The target is a bacterial nucleotidyltransferase domain-containing protein.

Target sequence: MGSLDQATLSADERTVLERFVDTLHLRLGDELDAVWLFGSRARGERVTALSDVDVLVIAKDATWSGSTRIHEALHDVAHEVALSKVAWAFSVHVHDSSWIDQRRAIESFFVAEVDRDHIDLTPA

Starting minibinder: NIYEYYFIISRGRLHTKIYDFTKFIDDNDDDDDDDEFIEQLNIVIISLKIFLFNLFAYLKYLISQ

All structures and binding outcomes here are computed predictions, not experimental measurements.

The first mutant is G12->E, in the binder's first helix, where the glycine only grazes target V92 and H93. It scores far below the starting design, which remains the parent. The model cannot place the mutant with confidence. A likely reason is that the helix lies too close to the target strand here to fit a long, charged side chain.

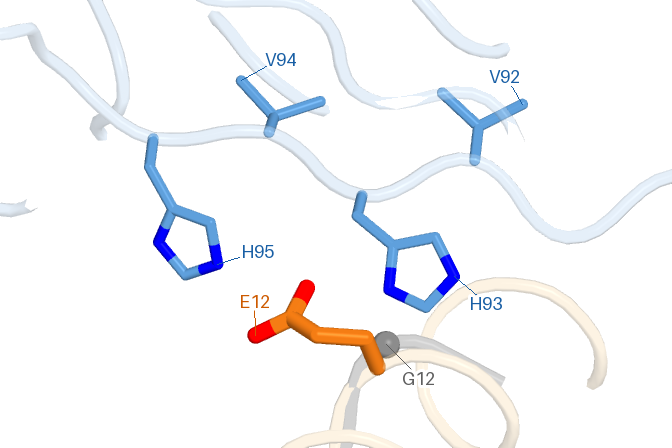
G12->E near target V92 and H93, with the old residue in gray, the new one in orange and target residues in blue. Here and below, any dashes link polar atoms that lie close in one sampled model; a bond that most other predictions lack is treated as absent in the text.

Next is I9->M, at a helix 1 residue that rests against target F38 and F110. The mutation is predicted to be neutral and is not kept. Methionine holds both contacts and also reaches target H93, while binder Y5 gains a hydrogen bond to target E113. This aromatic patch seems to accept either a branched or a flexible hydrophobic side chain.

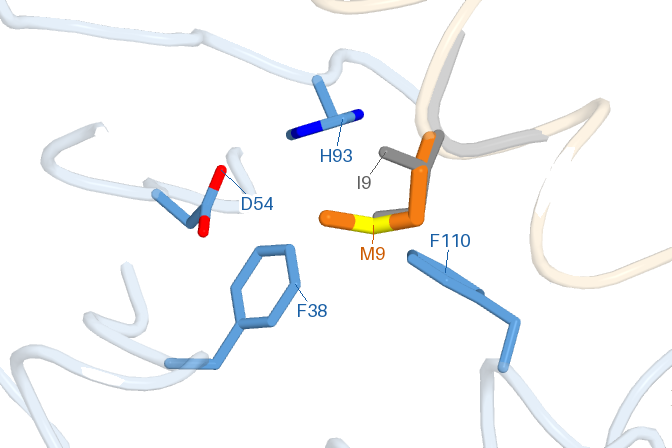
I9->M among target F38, D54, H93 and F110.

E4->F, Y5->I, G12->D and F21->K come together in helix 1. E4 forms a salt bridge with target R103 and hydrogen bonds to S108 and the F109 backbone. Y5 lies against target F109, F110 and E113, G12 skims V92 and H93, and F21 has no consistent contact. By the model, this mutant is far less likely to bind, and no reliable complex emerges. Losing the polar contacts of E4 and putting another acid at position 12 are both plausible causes, but the four mutations cannot be separated.

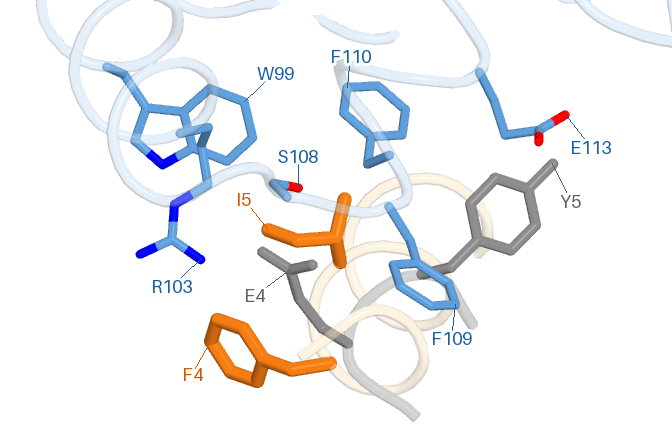
E4->F and Y5->I near target R103, S108, F109 and F110, overlaid on the parent's pose.

F21->I changes just that phenylalanine, which makes no lasting contact with the target in the parent. It is predicted to weaken binding greatly, and the pose becomes uncertain. The contacts don't explain this. The ring may support the binder's own fold, and beta-branched isoleucine may be a poor substitute in this helix.

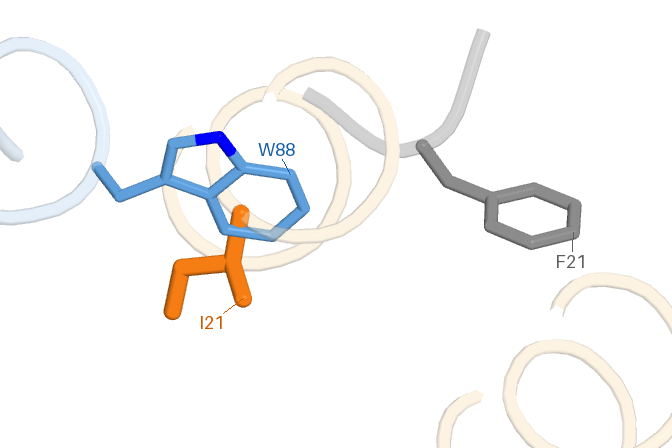
F21->I near target W88, overlaid on the parent's pose.

I18->K replaces another helix 1 residue without a steady target contact. This mutant scores far below the parent and has no dependable pose. Again the interface offers no explanation, though a charge could disrupt hydrophobic packing within the binder.

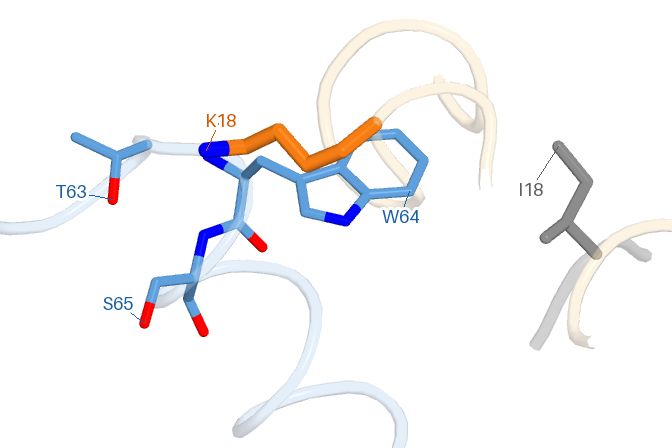
I18->K near target T63, W64 and S65, overlaid on the parent's pose.

With K23->R, the site is a helix 1 lysine that leans on target H75. The mutation is predicted to be beneficial, and the mutant becomes the parent. Arginine stays against H75 and adds a salt bridge to target D76. Its greater reach and broad guanidinium group probably suit the acidic residues on this target helix.

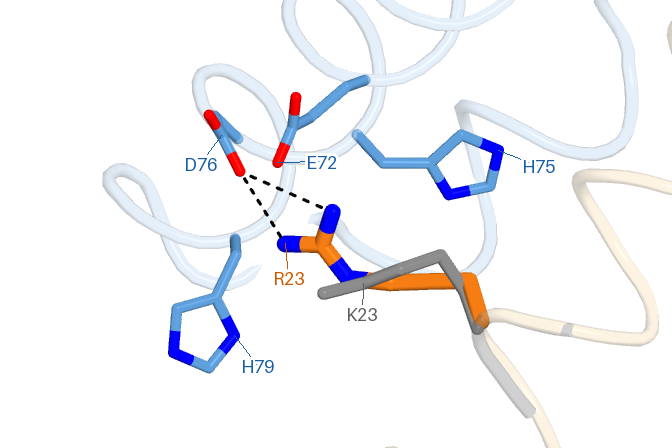
K23->R beside target E72, H75, D76 and H79.

G12->Q returns to the glycine, which now brushes target S91, V92 and H93. It scores below the parent and is dropped. Glutamine packs against target H93 and hydrogen bonds to the V94 backbone, but binder E4 loses its packing on target S108, and binder I9 loses target F38. Since an uncharged side chain also does poorly, size is probably part of the problem, with the glutamine nudging the helix out of place.

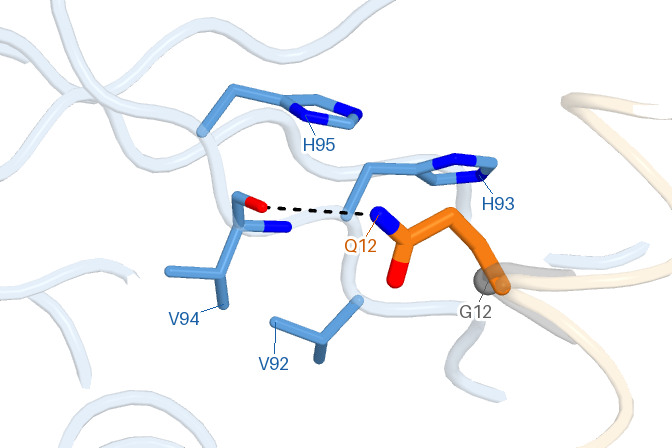
G12->Q against target V92, H93 and V94.

In D20->L, the helix 1 aspartate being replaced hydrogen bonds to target H75 and lies against H75 and W88. The model predicts that this strengthens binding greatly, so L20 is carried forward. Leucine nestles against target A87 and W88. Binder K17 gains a salt bridge to target D52 and packing on W88, and binder R13 also packs against D52, although R23 loses its bridge to target D76. A carboxylate is costly to bury beside nonpolar groups, so hydrophobic packing here likely outweighs the lost hydrogen bond.

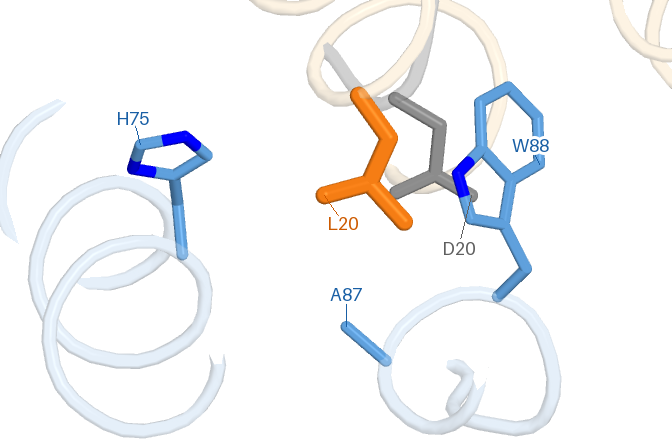
D20->L next to target H75, A87 and W88.

Y19->H swaps a helix 1 ring that lies across target T68, H71 and E72. The mutant is less likely to bind, by the model, and the tyrosine stays. Histidine keeps T68 and H71 but leaves E72, touching target W64 and hydrogen bonding to S67. Binder H15 loses its contact with target H71. The smaller, more polar ring may cover this helix less well.

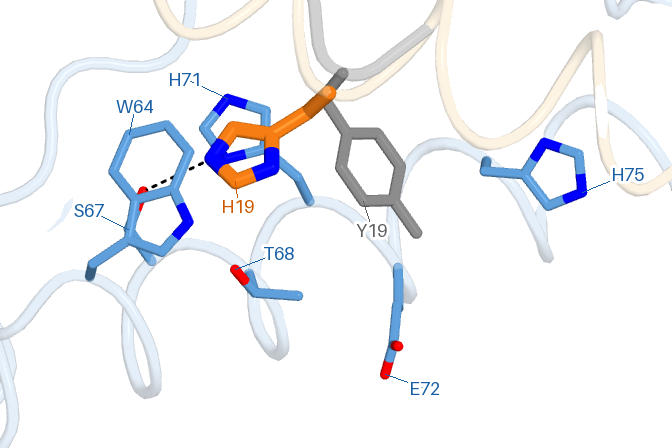
Y19->H along target W64, S67, T68, H71 and E72.

Q40->L is in the binder's second helix, where the glutamine sits against target W88. It scores above the parent and takes its place. Leucine touches the same tryptophan, with no new partner. The gain probably comes from offering the indole ring a nonpolar surface in place of an amide.

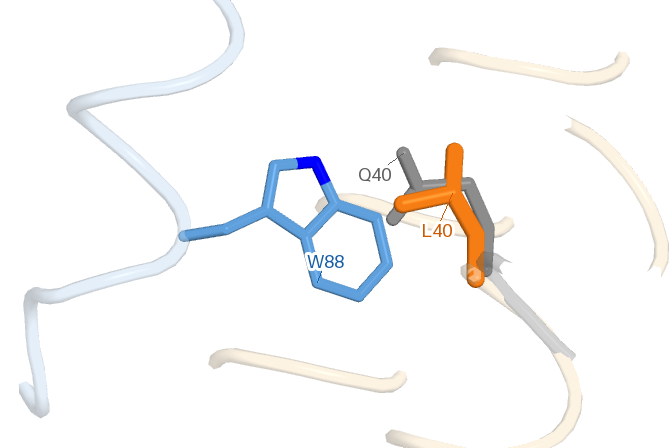
Q40->L beside target W88.

The next mutant combines I2->M, R13->V, H15->F and L40->F. In the parent, I2 touches target F109, R13 pairs with D52, H15 lies against W64 and H71, and L40 meets W88. The set is predicted to be neutral and is not adopted. M2 and F40 keep the old partners, F15 adds target S67, and V13 trades the salt bridge for packing on target S91. Elsewhere, binder L20 reaches target L74, R23 hydrogen bonds to H75 and F24 touches W88, while binder E4 and K17 lose some contacts. Gains and losses may cancel, so no single mutation can be called neutral.

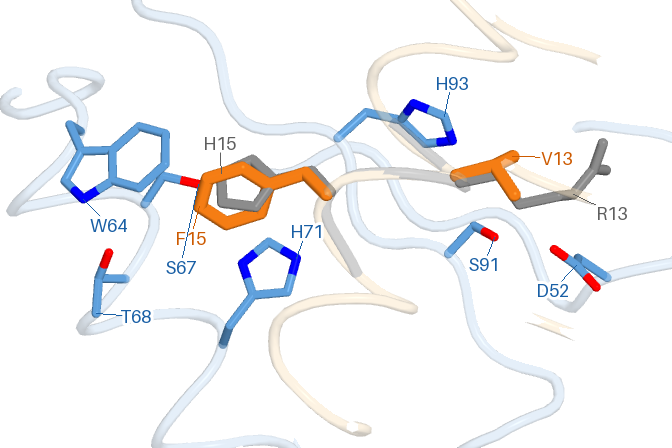
H15->F and R13->V near target D52, W64, S67, H71 and S91.

Y19->F removes the hydroxyl from a tyrosine now resting on target H71 and E72. The mutant scores about level with the parent, which is retained. Phenylalanine keeps both contacts, and binder R13 picks up a hydrogen bond to the backbone of target L50. Taken with the histidine result, this suggests that the six-membered ring matters and the hydroxyl is dispensable.

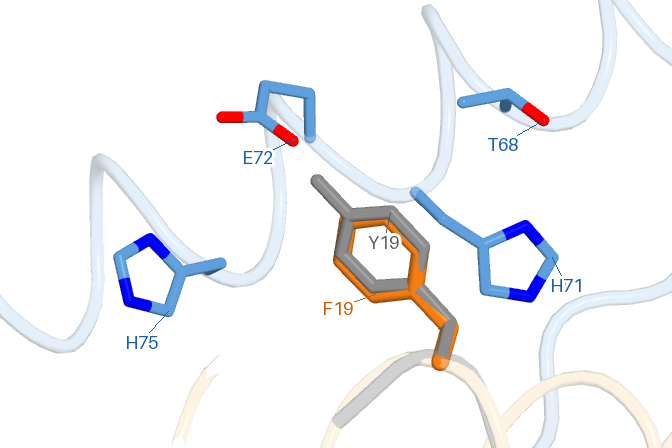
Y19->F over target T68, H71, E72 and H75.

H15->E puts an acid where the binder's histidine packs between target W64 and H71. Predicted binding is essentially unchanged, and H15 stays. Glutamate only grazes H71, and binder I9 loses its contact with target F110. The histidine's packing apparently contributes little, though the contacts don't show why these losses are tolerated.

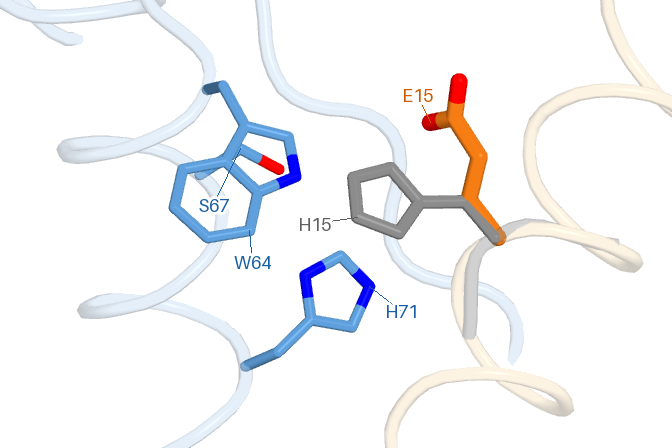
H15->E near target W64, S67 and H71.

T16->N, Y19->N, R23->N and L40->F are tried as a group. T16 hydrogen bonds to target H71 and the V92 backbone, and packs against H71 and S91. Y19 covers target H71 and E72, R23 now pairs with E72 and leans on H75, and L40 touches W88. The combination is predicted to be strongly deleterious, with no trustworthy pose. The asparagines remove a ring, a charge and a well-connected threonine from one face of helix 1, which may be too much at once. No one mutation can be blamed.

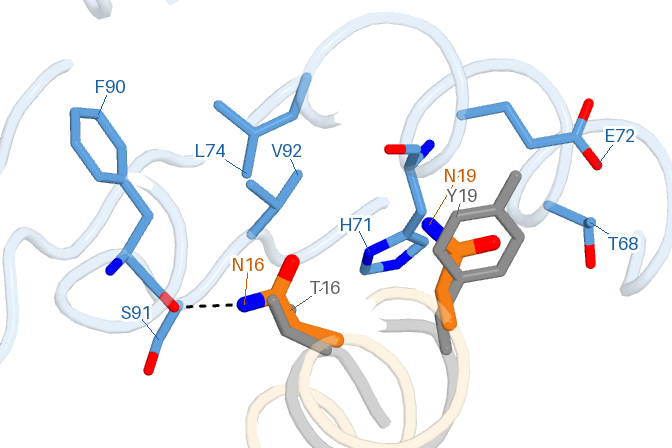
T16->N and Y19->N near target H71, E72, S91 and V92.

R23->F exchanges the arginine that pairs with target E72 and touches H75 for an aromatic ring. It is predicted to weaken binding and is discarded. Phenylalanine packs against target H71, E72 and H75 but cannot form a salt bridge. Binder Y19 shifts from target E72 to S67, and binder H15 loses target W64 and H71. A long cation seems to suit this site better than a ring that displaces its neighbors.

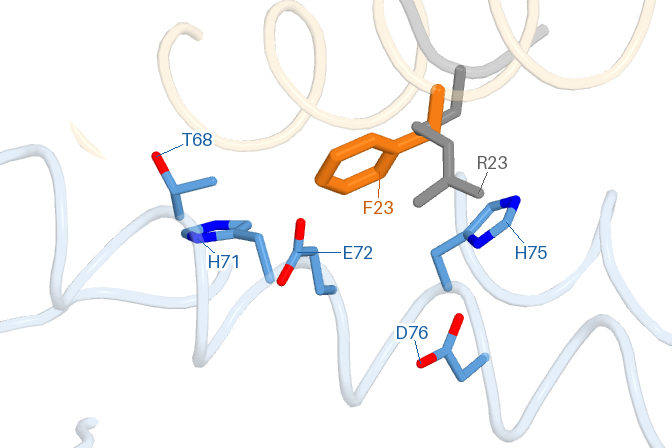
R23->F against target H71, E72 and H75.

Another mutant carries I2->F, K17->I, L20->Y and F21->H. I2 touches target F109, while K17 pairs with D52, hydrogen bonds to the W88 and F90 backbone and packs on W88. L20 contacts target A87 and W88, and F21 by now also touches W88. The mutant scores far below the parent. F2 keeps F109, and Y20 spreads onto target L74 and H75, but I17 retains only its packing, and binder H21 and V44 make no steady contact with W88. Binder R13 takes over the backbone hydrogen bonds. The lost salt bridge and thinner cover on W88 could both contribute, though neither is isolated.

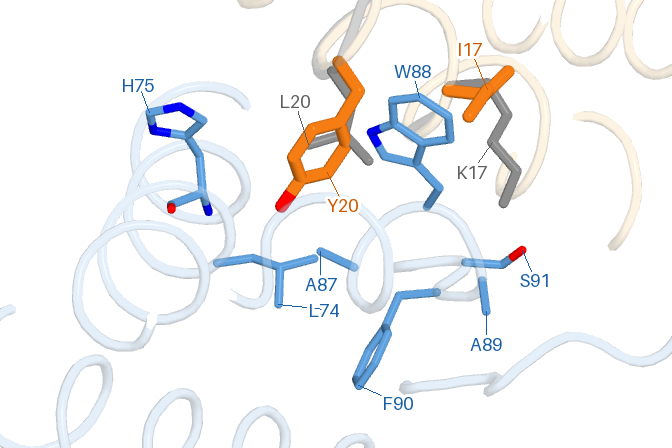
L20->Y and K17->I near target L74, H75, A87, W88 and F90.

I8->V, T16->N, R23->M and L40->K span both binder helices. I8 packs against target W99 and F110, T16 bonds to H71 and the V92 backbone, R23 pairs with E72, and L40 lies on W88. By the model, this mutant is much less likely to bind. V8 no longer reaches W99, N16 trades the threonine's hydrogen bonds for one to the target F90 backbone, and M23 keeps only H75. K40 still touches W88, but binder V44 loses that contact and binder E39 loses its salt bridge to target K85. Binder R13 gains a bridge to target D54, yet the scattered losses probably outweigh it.

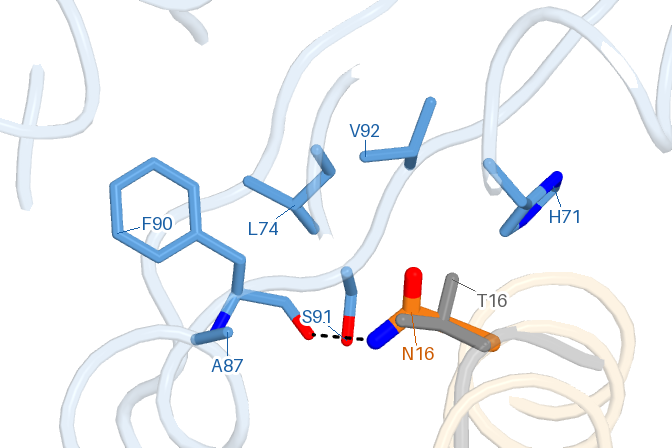
T16->N among target H71, F90, S91 and V92.

Then come I2->R, E4->S, L20->Y and L40->R. The old I2 touches target F109, E4 binds R103, S108 and the F109 backbone, L20 meets A87 and W88, and L40 meets W88. Together they are predicted to weaken binding sharply. R2 and R40 keep their partners, and Y20 adds hydrogen bonds to the backbone of target L74 and H75, but S4 holds nothing steadily. Salt bridges from binder R23 to target E72 and binder E39 to target K85 disappear, though binder R13 gains one to target D54. Losing E4 may be costly, and R40 may repel K85, but both are guesses from a combined mutant.

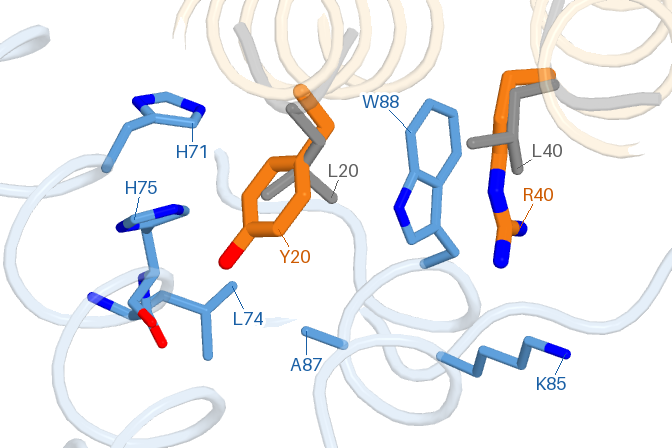
L20->Y and L40->R near target L74, H75, K85 and W88.

N1->S, I9->M, G12->A and Y19->F make up the next mutant. N1, at the binder's tip, grazes target F109, I9 rests on F38 and F110, G12 skims V92 and H93, and Y19 covers H71 and E72. It scores above the parent, and all four are kept. S1 and F19 behave like the residues they replace, M9 adds target D54, and A12 packs against target H93. The mutations at 9 and 19 were each neutral alone, which makes alanine a plausible contributor: a methyl group could fill a gap too tight for glutamine and also stabilize the helix. It was never tested alone, however.

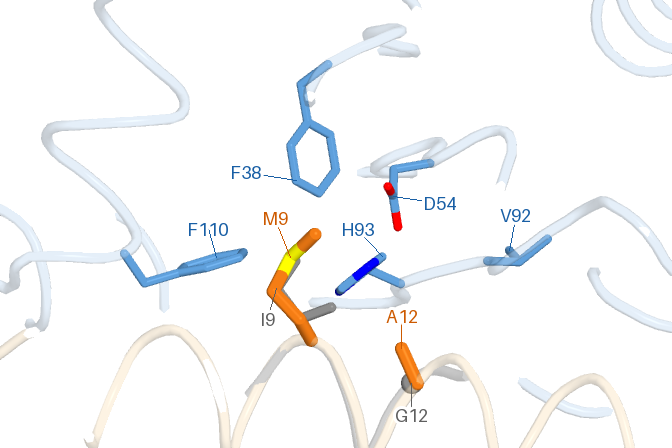
I9->M and G12->A near target F38, D54, V92, H93 and F110.

That mutant is the best overall and is predicted to bind far better than the start, with a confidently modelled interface. It carries N1->S, I9->M, G12->A, Y19->F, D20->L, K23->R and Q40->L.

Final sequence: SIYEYYFIMSRARLHTKIFLFTRFIDDNDDDDDDDEFIELLNIVIISLKIFLFNLFAYLKYLISQ

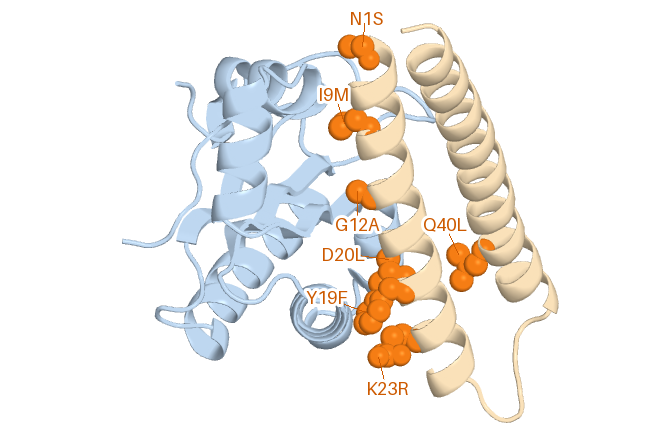
The final complex, with the target in pale blue, the binder in pale orange and side chains that differ from the start as orange spheres.

For this target, the predictions favor a nonpolar cover over W88. Leucine at binder position 20 gives the largest single gain, leucine at 40 adds to it, and binder F21, I43 and V44 complete the patch. At the start of helix 1, binder I2, Y5, I8 and isoleucine or methionine at 9 meet the target's aromatic F38, W99, F109 and F110. Position 19 does best with tyrosine or phenylalanine against target H71 and E72, and position 23 with arginine near target E72 and H75.

The favored design also keeps polar links from binder E4 to target R103 and S108, from T16 to H71 and the V92 backbone, and from R13 and K17 to D52, although these residues were only changed in combinations. Position 15 appears tolerant. The predictions favor glycine or alanine at 12 and argue against long or acidic side chains there, as well as aspartate at 20, histidine at 19 and phenylalanine at 23. They also favor leaving I18 and F21 alone, since replacing either was very costly even when it had no steady contact with the target.